# Shaping a minibinder against a Terrabacter nucleoside deaminase

The target is a nucleoside deaminase from Terrabacter: MTVKPSAGSDSDRDMLAVALDEARAGLAEGGIPIGGALFAADGTLLGRGRNRRVQEDDPSIHGETDAFRKAGRQRSYRGTTMVTTLSPCWYCSGLIRQFGISRLVIGESRTFTGGHDWLADDAGVEVVLLDDPDCVRMMTDFIAARPDLWNEDIGVD

The starting minibinder is: DDDEVEERYERQLRQARRQLRRFRRWYRRKGPSPKHRFYQWLVERGFELFIRSTERYLRRRRRRR

Predicted structure:
């Protein structure tokens, strides 16, 4: 199936604001402006992070993996929400699947479409695609300014 | 459309396989450390789940044709 944009809840948009703040901080550092955060079922922030390919010279550190690491060990990820400013790539989608993260809130999937349809279909993840104009504008501007860096991160030659 | 979805998954599968090979080369160059071992496992596991699931989906679609 293909997940359609929706307005989401006020809570979903509050969570996206946290991820967007991380993305903006990453951009200010000269990095790729993608942020993420992991929230418990009761809304508690467990961890937040951002793409650090540039800052740490490490292609493994996306907003999702950074947020996941910063959250520390959890006994269970059931009921948690991963929020990200951009549709998660293949291995970040696999991370969500592996640990049984229940919900995925995505700022946008216009500039990149990763594995969120697969997560909805295969893993039963509740996917909310907000199609947030601030997220879209930020990535569009970044790709226009730094196309080689973006292509490197998504594995395009 | 089912054909469009199938083409997207085929494209995504090729991209994921290429990226996994690039990550494996990168990890071999860095050598072992606790931080790199954690991210390496996470990345490789995530790719494996996506790739294997997508391969199964595409096999089922081809068998029904």
């Amino acid at each position: 199936m293909t997940v359609k944009p929706s307005a989401g809840s006020d809570s979903d948009r509050d969570m996206l604001a946290v991820a967007l703040d991380e993305a903006r901080a990453g951009l200010a550092e000269g990095g790729i402006p993608i942020g993420g955060a992991l929230f418990a079922a009761d809304g508690t922030l467990l961890g937040r992070g951002r793409n650090r390919r540039v800052q740490e010279d490490d292609p493994s550190i996306h907003g999702e993996t950074d947020a996941f690491r910063k959250a520390g060990r959890q006994r269970s990820y059931r009921g948690t929400t991963m929020v990200t400013t951009l549709s998660p790539c293949w291995y970040c989608s696999g991370l969500i699947r592996q640990f049984g993260i229940s919900r995925l809130v995505i700022g946008e999937s216009r500039t990149f479409t990763g594995g969120h349809d697969w997560l909805a279909d295969d893993a039963g993840v509740e996917v909310v695609l907000l199609d947030d104009p601030d997220c879209v504008r930020m990535m569009t501007d970044f790709i226009a300014a730094r196309p080689d860096l973006w292509n490197e991160d998504i594995g395009v030659d | 459309d089912d054909d469009e979805v199938e083409e997207r998954y085929e494209r995504q599968l090729r991209q994921a396989r290429r990226q996994l090979r690039r990550f494996r080369r990168w990890y071999r160059r860095k050598g072992p450390s606790p931080k790199h071992r954690f991210y390496q496992w996470l990345v490789e596991r995530g790719f494996e789940l996506f790739i294997r699931s997508t391969e199964r989906y595409l096999r089922r679609r081809r068998r029904r044709r």

All structures and binding changes here are computed predictions, not experimental observations.

## Helix 2 and its neighbors

Q: In the binder, Tyr9 grazes the target's Trp118, Arg22 pairs with its Asp157, and Leu49 rests on its Gly94 and Gln98. What does p.Tyr9Asn + p.Arg22Lys + p.Leu49Asp do?

A: The step is a large predicted loss, so the start remains the running best. Asp49 forms a salt bridge with the target's Arg97, but Lys22 loses Asp157 and Asn9 makes no steady contact. The new charge pair apparently cannot repay the losses.

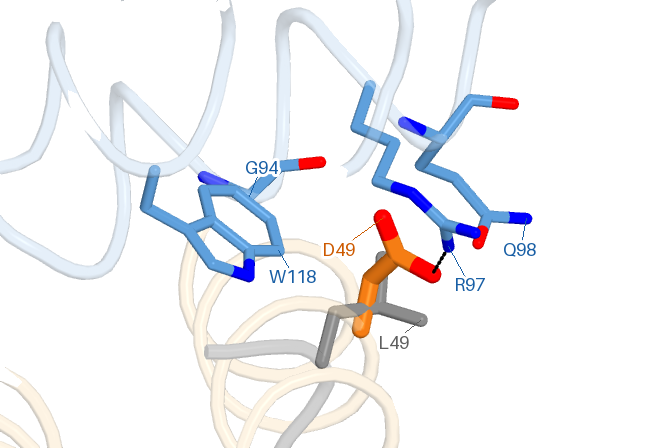
The binder's p.Leu49Asp beside target Gly94, Arg97 and Gln98, with the old side chain gray, the new one orange and target residues blue. Each close-up shows one of several predicted models, with close polar atoms joined by dashes; the discussion ignores those that don't recur across predictions.

Q: Val43 touches the target's Ser60 and Tyr91, while Phe50 lies against its Trp90 and Trp118. How does p.Val43Ile + p.Phe50Leu fare?

A: It is predicted to be very harmful and is dropped. No reliable pose emerges. Both substitutions preserve hydrophobicity, so shape probably matters here.

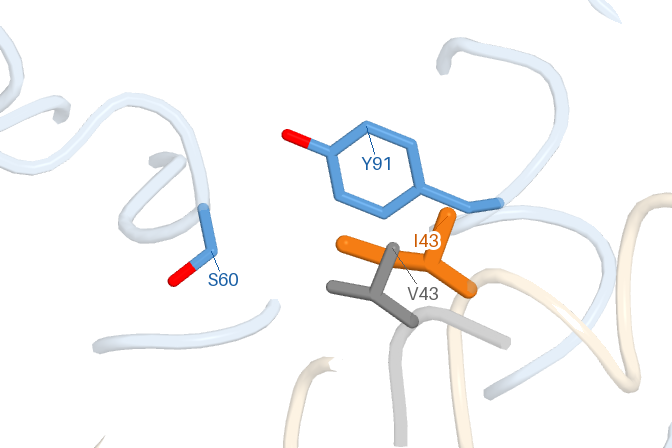
The substitution p.Val43Ile near target Ser60 and Tyr91.

Q: Gly46 skims the target's Tyr91, Gly94 and Leu95, one turn from the binder's Leu49. What about p.Gly46Ala + p.Leu49Ile?

A: The pair is inferior by the score. Ala46 presses on those three target residues, while Ile49 trades Gly94 and Gln98 for Arg97. Even a methyl group at 46 may push the helix outward.

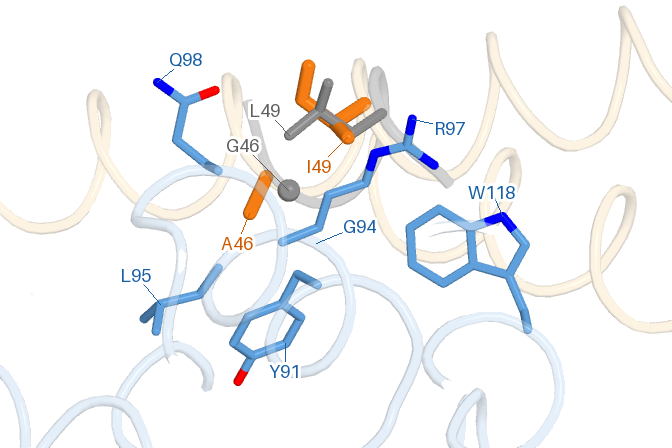
The substitutions p.Gly46Ala + p.Leu49Ile near target Tyr91, Gly94, Leu95 and Arg97.

Q: Gln19 touches the target's Gly155, and Phe38 its Phe68 and Arg69. What follows from p.Gln19Tyr + p.Phe38Tyr?

A: The step is predicted to be harmless, with no real gain, and is not kept. Tyr19 hydrogen-bonds to the target's Arg53 and Asp153 backbone, but Tyr38 loses Phe68. These effects may cancel.

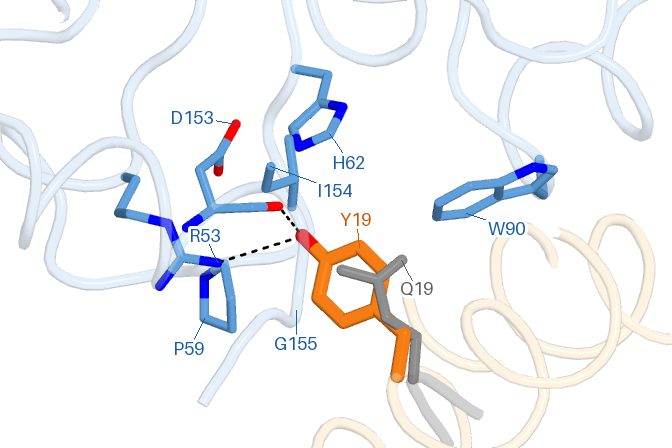
The substitution p.Gln19Tyr among target Arg53, Trp90, Asp153 and Gly155.

Q: Phe38 lies on the target's Phe68 and Arg69, and Phe50 on its two tryptophans. What comes of p.Phe38His + p.Phe50Thr?

A: A large predicted loss results, with no dependable pose. Small, polar threonine probably cannot cover the tryptophans, though His38 may contribute.

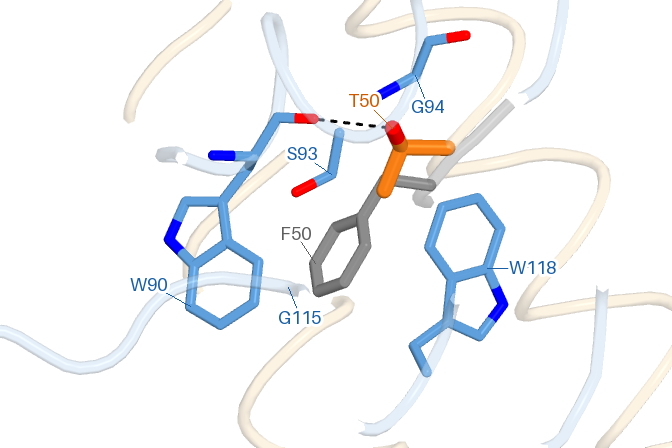
The substitution p.Phe50Thr near target Trp90 and Trp118.

Q: Gln12 hydrogen-bonds to the target's Gly114 backbone, and Tyr39 and Leu42 cover its surface around Thr65. How does p.Gln12Arg + p.Tyr39Ile + p.Leu42Ile compare?

A: It is predicted to be harmful. Arg12 loses that hydrogen bond, Ile39 loses the target's Ile61, and Ile42 loses Thr65. The fit seems to loosen in several places.

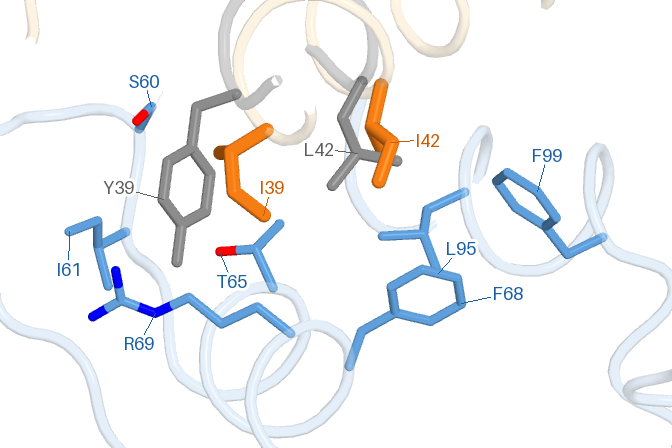
The substitutions p.Tyr39Ile + p.Leu42Ile near target Ile61, Thr65, Phe68 and Leu95.

Q: Tyr9 sits near the target's Trp118, Lys35 pairs with its Glu56, and Trp41 covers its Gln98 and Phe99. What does p.Tyr9Leu + p.Lys35Leu + p.Trp41Lys bring?

A: It is far inferior by the score and has no convincing pose. Removing a charge pair and two aromatic rings together leaves the cause unclear.

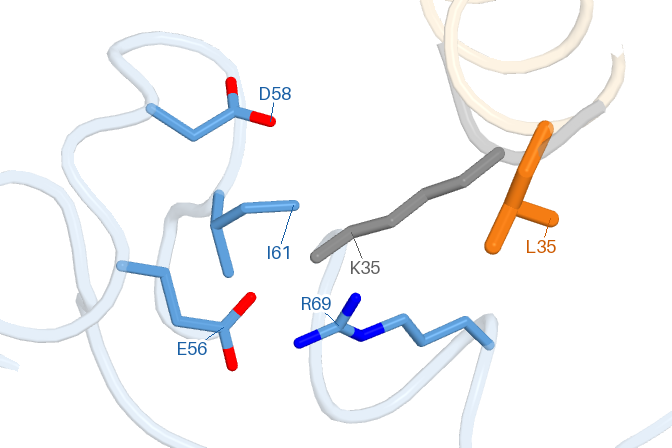
The substitution p.Lys35Leu near target Glu56 and Asp58.

## The target's C-terminal tail and the interface edges

Q: Arg22 holds the target's Gly155 and Asp157, Arg45 its Gln98, and Phe47 its Trp90 and Tyr91. What happens with p.Arg22Leu + p.Arg45Tyr + p.Phe47Tyr?

A: The predicted loss is large. Both tyrosines keep their partners, but Leu22 loses the salt bridge and the binder's Phe23 slips off target Pro59 and Tyr91. The whole interface may have shifted.

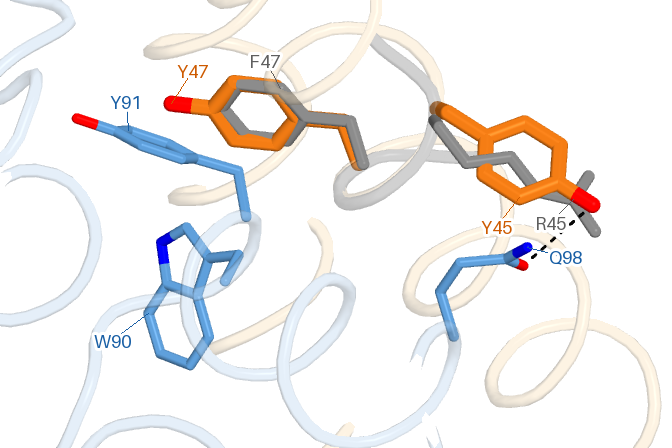
The substitutions p.Arg45Tyr + p.Phe47Tyr near target Trp90, Tyr91 and Gln98.

Q: Gln19 and Arg22 meet the target's Gly155, and Tyr39 spans its Ser60 to Arg69. What about p.Gln19Lys + p.Arg22Glu + p.Tyr39Val?

A: The result is about level by the score, leaving the running best unchanged. Val39 keeps its partners. Lys19 hydrogen-bonds to the backbone of target Asn151, Asp153 and Gly155, perhaps offsetting the salt bridge lost at 22.

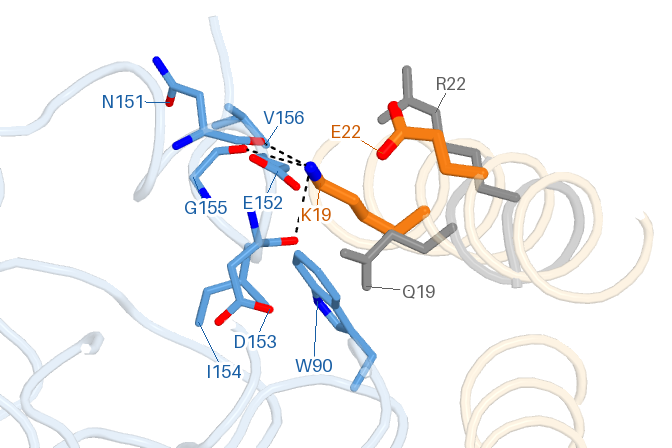
The substitutions p.Gln19Lys + p.Arg22Glu near target Asn151, Asp153 and Gly155.

Q: Gln19 touches the target's Gly155, Phe38 its Phe68 and Arg69, and Thr54 nothing steadily. How does p.Gln19His + p.Phe38Val + p.Thr54Val fare?

A: It is a predicted gain and becomes the running best. His19 hydrogen-bonds to the target's Asp153 backbone and lies against Ile154, Val54 brushes Trp118, and Val38 loses contact. The ring at 38 is evidently dispensable here, but no single substitution can take the credit.

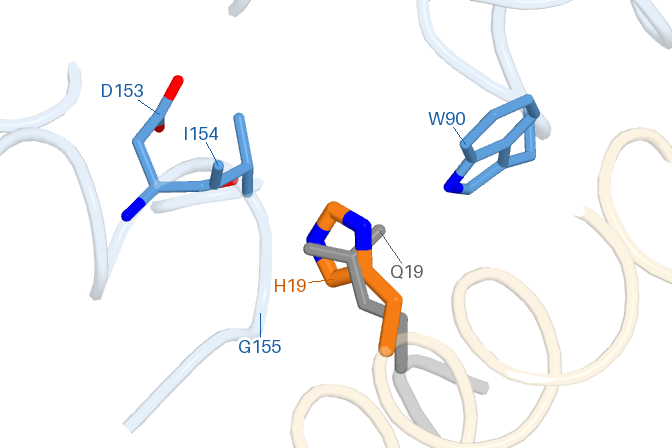
The substitution p.Gln19His near target Asp153, Ile154 and Gly155.

Q: In this running best, Arg8 touches the target's Asp117 and Arg18 hydrogen-bonds to its Gly155 backbone. What does p.Arg8Leu + p.Arg18Tyr do?

A: It is predicted to be very harmful, and the pose becomes uncertain. Both positive charges sat near target aspartates, so weaker electrostatic attraction is plausible.

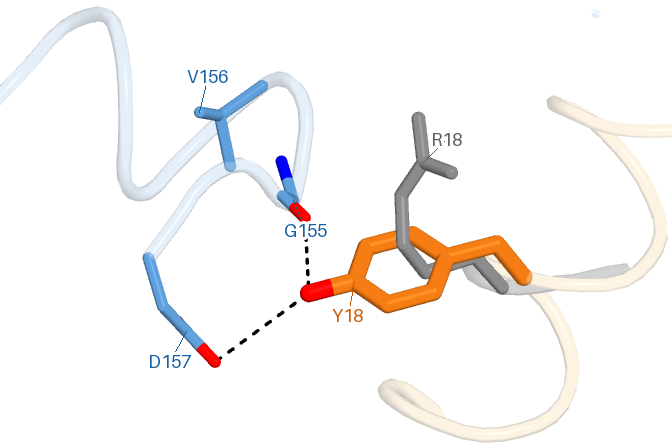
The substitution p.Arg18Tyr beside target Gly155, Val156 and Asp157.

## Around the target's Trp90

Q: Lys35 pairs with the target's Glu56, Val43 meets its Tyr91, and Phe50 its Trp90 and Trp118. What follows from p.Lys35Arg + p.Val43Leu + p.Phe50Met?

A: Another large predicted loss follows, without a trustworthy pose. Flexible methionine may be a poor stand-in for a flat ring, or leucine too bulky at 43.

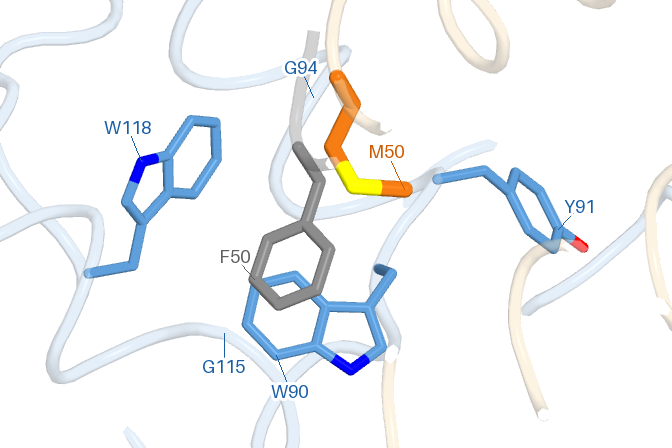
The substitution p.Phe50Met near target Trp90, Gly115 and Trp118.

Q: Gln15 rests on the target's Trp90, and Arg45 hydrogen-bonds to its Gln98. How does p.Gln15Arg + p.Arg45Ala compare?

A: The pair is far inferior by the score. Arg15 keeps Trp90, but Ala45 cannot reach Gln98, and the binder's Ser53 loses its hydrogen bonds. Helix 2 may lose an anchor.

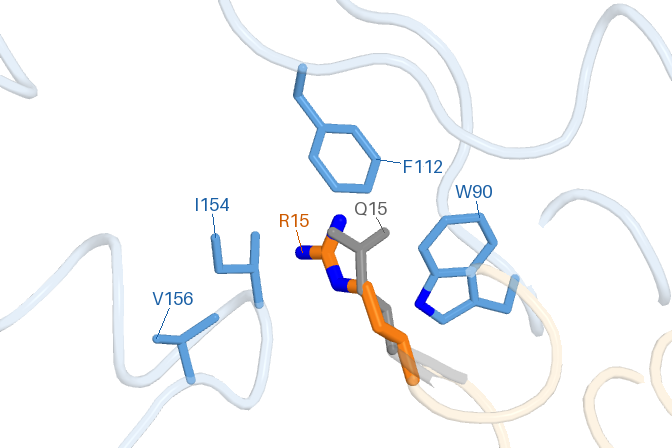
The substitution p.Gln15Arg near target Trp90, Ile154 and Val156.

Q: His19 hydrogen-bonds to the target's Asp153 backbone, Tyr39 touches its Ser60, Ile61 and Arg69, and Phe50 its tryptophans. What comes of p.His19Phe + p.Tyr39Asn + p.Phe50Leu?

A: The step is predicted to be very harmful, with no reliable pose. Every Phe50 replacement has ended this way, which implicates the ring, although none is tested alone.

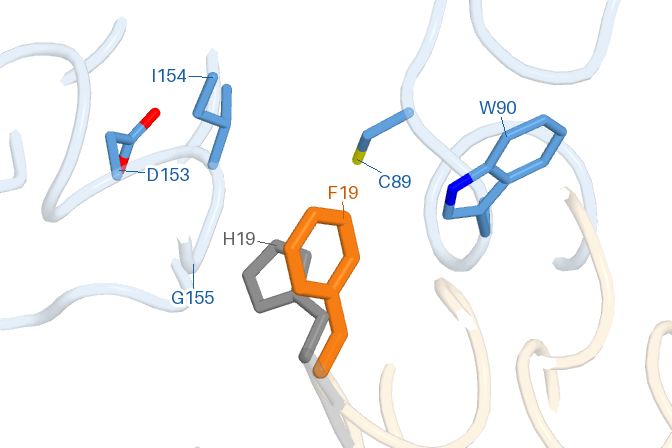
The substitution p.His19Phe near target Trp90, Asp153 and Ile154.

Q: Gln12 hydrogen-bonds to the target's Gly114 backbone, Arg22 pairs with its Asp157, and Val54 grazes its Trp118. What about p.Gln12Phe + p.Arg22Tyr + p.Val54Met?

A: This is a predicted loss. Met54 settles on Trp118, and Tyr22 swaps its salt bridge for hydrogen bonds to target Arg53 and Glu152. Phe12, like Arg12, loses the Gly114 bond, a possible shared cause.

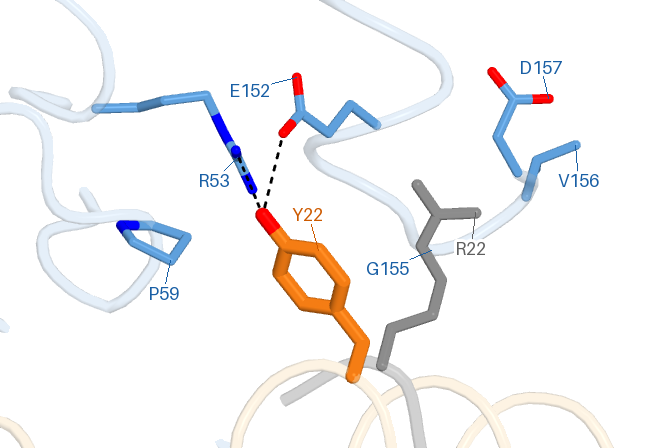
The substitution p.Arg22Tyr near target Arg53, Pro59, Glu152 and Asp157.

## The target's Trp118 and the surface around Gly94

Q: Tyr9 lies on the target's Trp118, and Ser53 hydrogen-bonds to its Trp118 and Asp122. What does p.Tyr9Trp + p.Ser53Ile bring?

A: The predicted loss is large, and no dependable pose remains. Two bulkier side chains may crowd Trp118.

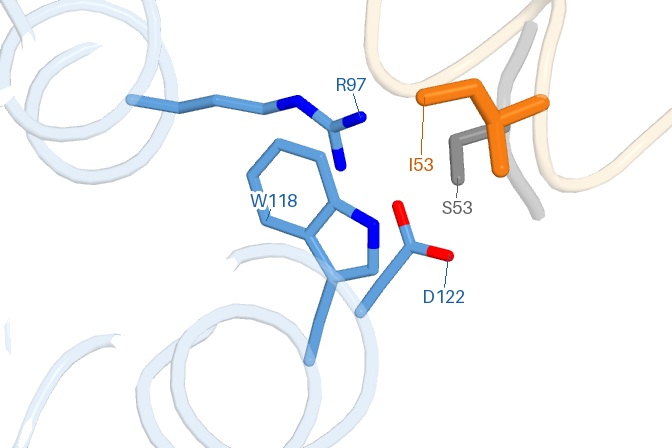
The substitution p.Ser53Ile near target Trp118 and Asp122.

Q: Leu49 rests on the target's Gly94 and Gln98, a turn from Ser53 and its hydrogen bonds. What happens with p.Leu49Val + p.Ser53Gly?

A: The step is predicted to be helpful and becomes the running best. Val49 adds the target's Arg97, while Gly53 gives up the serine's bonds and His19 loses its bond to Asp153. The binder's Tyr9 now hydrogen-bonds to Asp121 and the Trp118 backbone, and Phe50 reaches Ser93. Together, the smaller residues may let the binder sit closer.

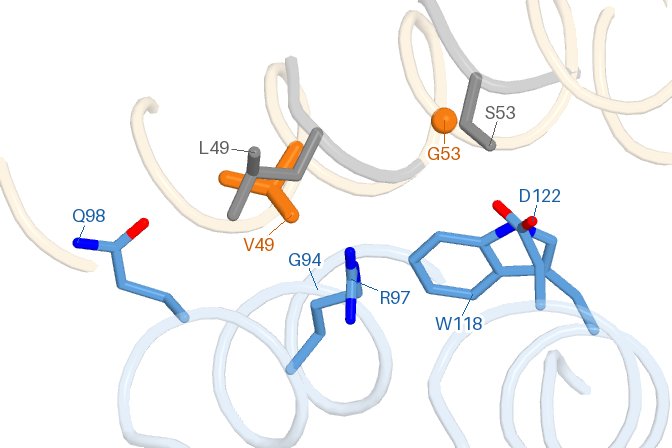
The substitutions p.Leu49Val + p.Ser53Gly near target Gly94, Arg97, Trp118 and Asp122.

Q: Ala16 touches the target's Trp90, His19 its Ile154 and Gly155, and Gly46 skims its Gly94. How does p.Ala16Leu + p.His19Tyr + p.Gly46Val fare?

A: It is far inferior by the score, without a credible pose. Tyr19 was tolerated earlier, so crowding at 16 or 46 seems likelier.

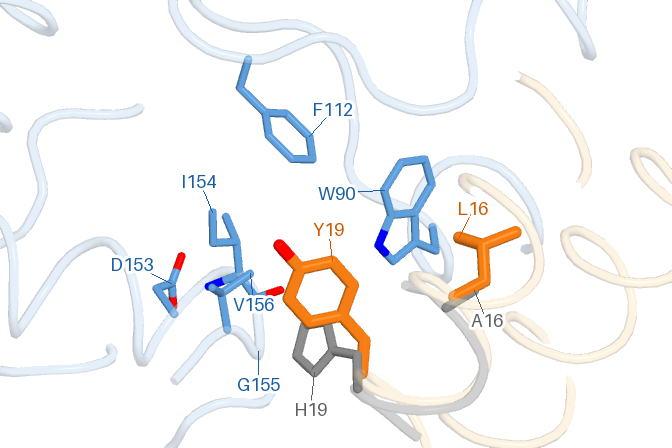
The substitutions p.Ala16Leu + p.His19Tyr, laid onto the earlier design's pose near target Trp90 and Ile154.

Q: Ala16 and Gly46 lie near the target's Trp90, and Val54 on its Trp118. What follows from p.Ala16Trp + p.Gly46His + p.Val54Gln?

A: It is predicted to be very harmful, and the pose is again uncertain. Rings probably cannot fit where alanine and glycine sit.

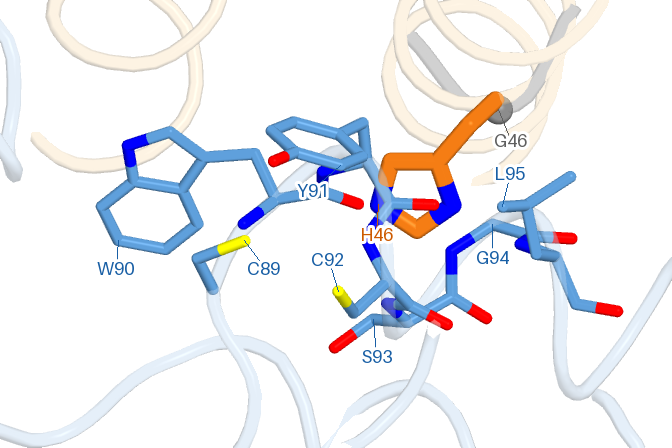
The substitution p.Gly46His, laid onto the earlier design's pose near target Trp90, Tyr91 and Gly94.

## What the target wants

The best design carries p.Gln19His + p.Phe38Val + p.Leu49Val + p.Ser53Gly + p.Thr54Val and is far superior to the start by the score, with a confidently predicted interface: DDDEVEERYERQLRQARRHLRRFRRWYRRKGPSPKHRVYQWLVERGFEVFIRGVERYLRRRRRRR

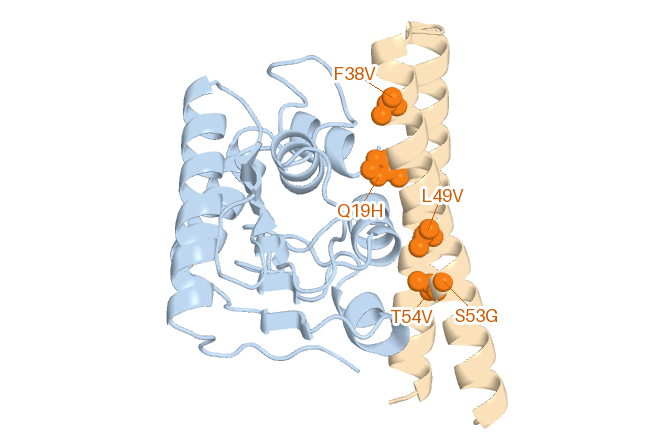
The final complex, with the target pale blue, the binder pale orange and side chains that differ from the start as orange spheres.

The predictions favor a close fit over the target's Trp90, Tyr91 and Trp118, carried by the binder's aromatic Phe47 and Phe50, with compact valines at 43, 49 and 54. They favor very small residues at binder positions 16, 46 and 53.

Around this core, they favor Gln12 for the target's Gly114 backbone, Tyr9 for Asp121, Arg8 for Asp117, Arg45 for Gln98, and His19 and Arg22 along the tail. Binder positions 19, 22, 38 and 39 tolerate some variety.

Because substitutions always come in groups, these preferences are inferences. The predictions argue most against replacing the binder's Phe50 or adding bulk where its helices lie closest to the target.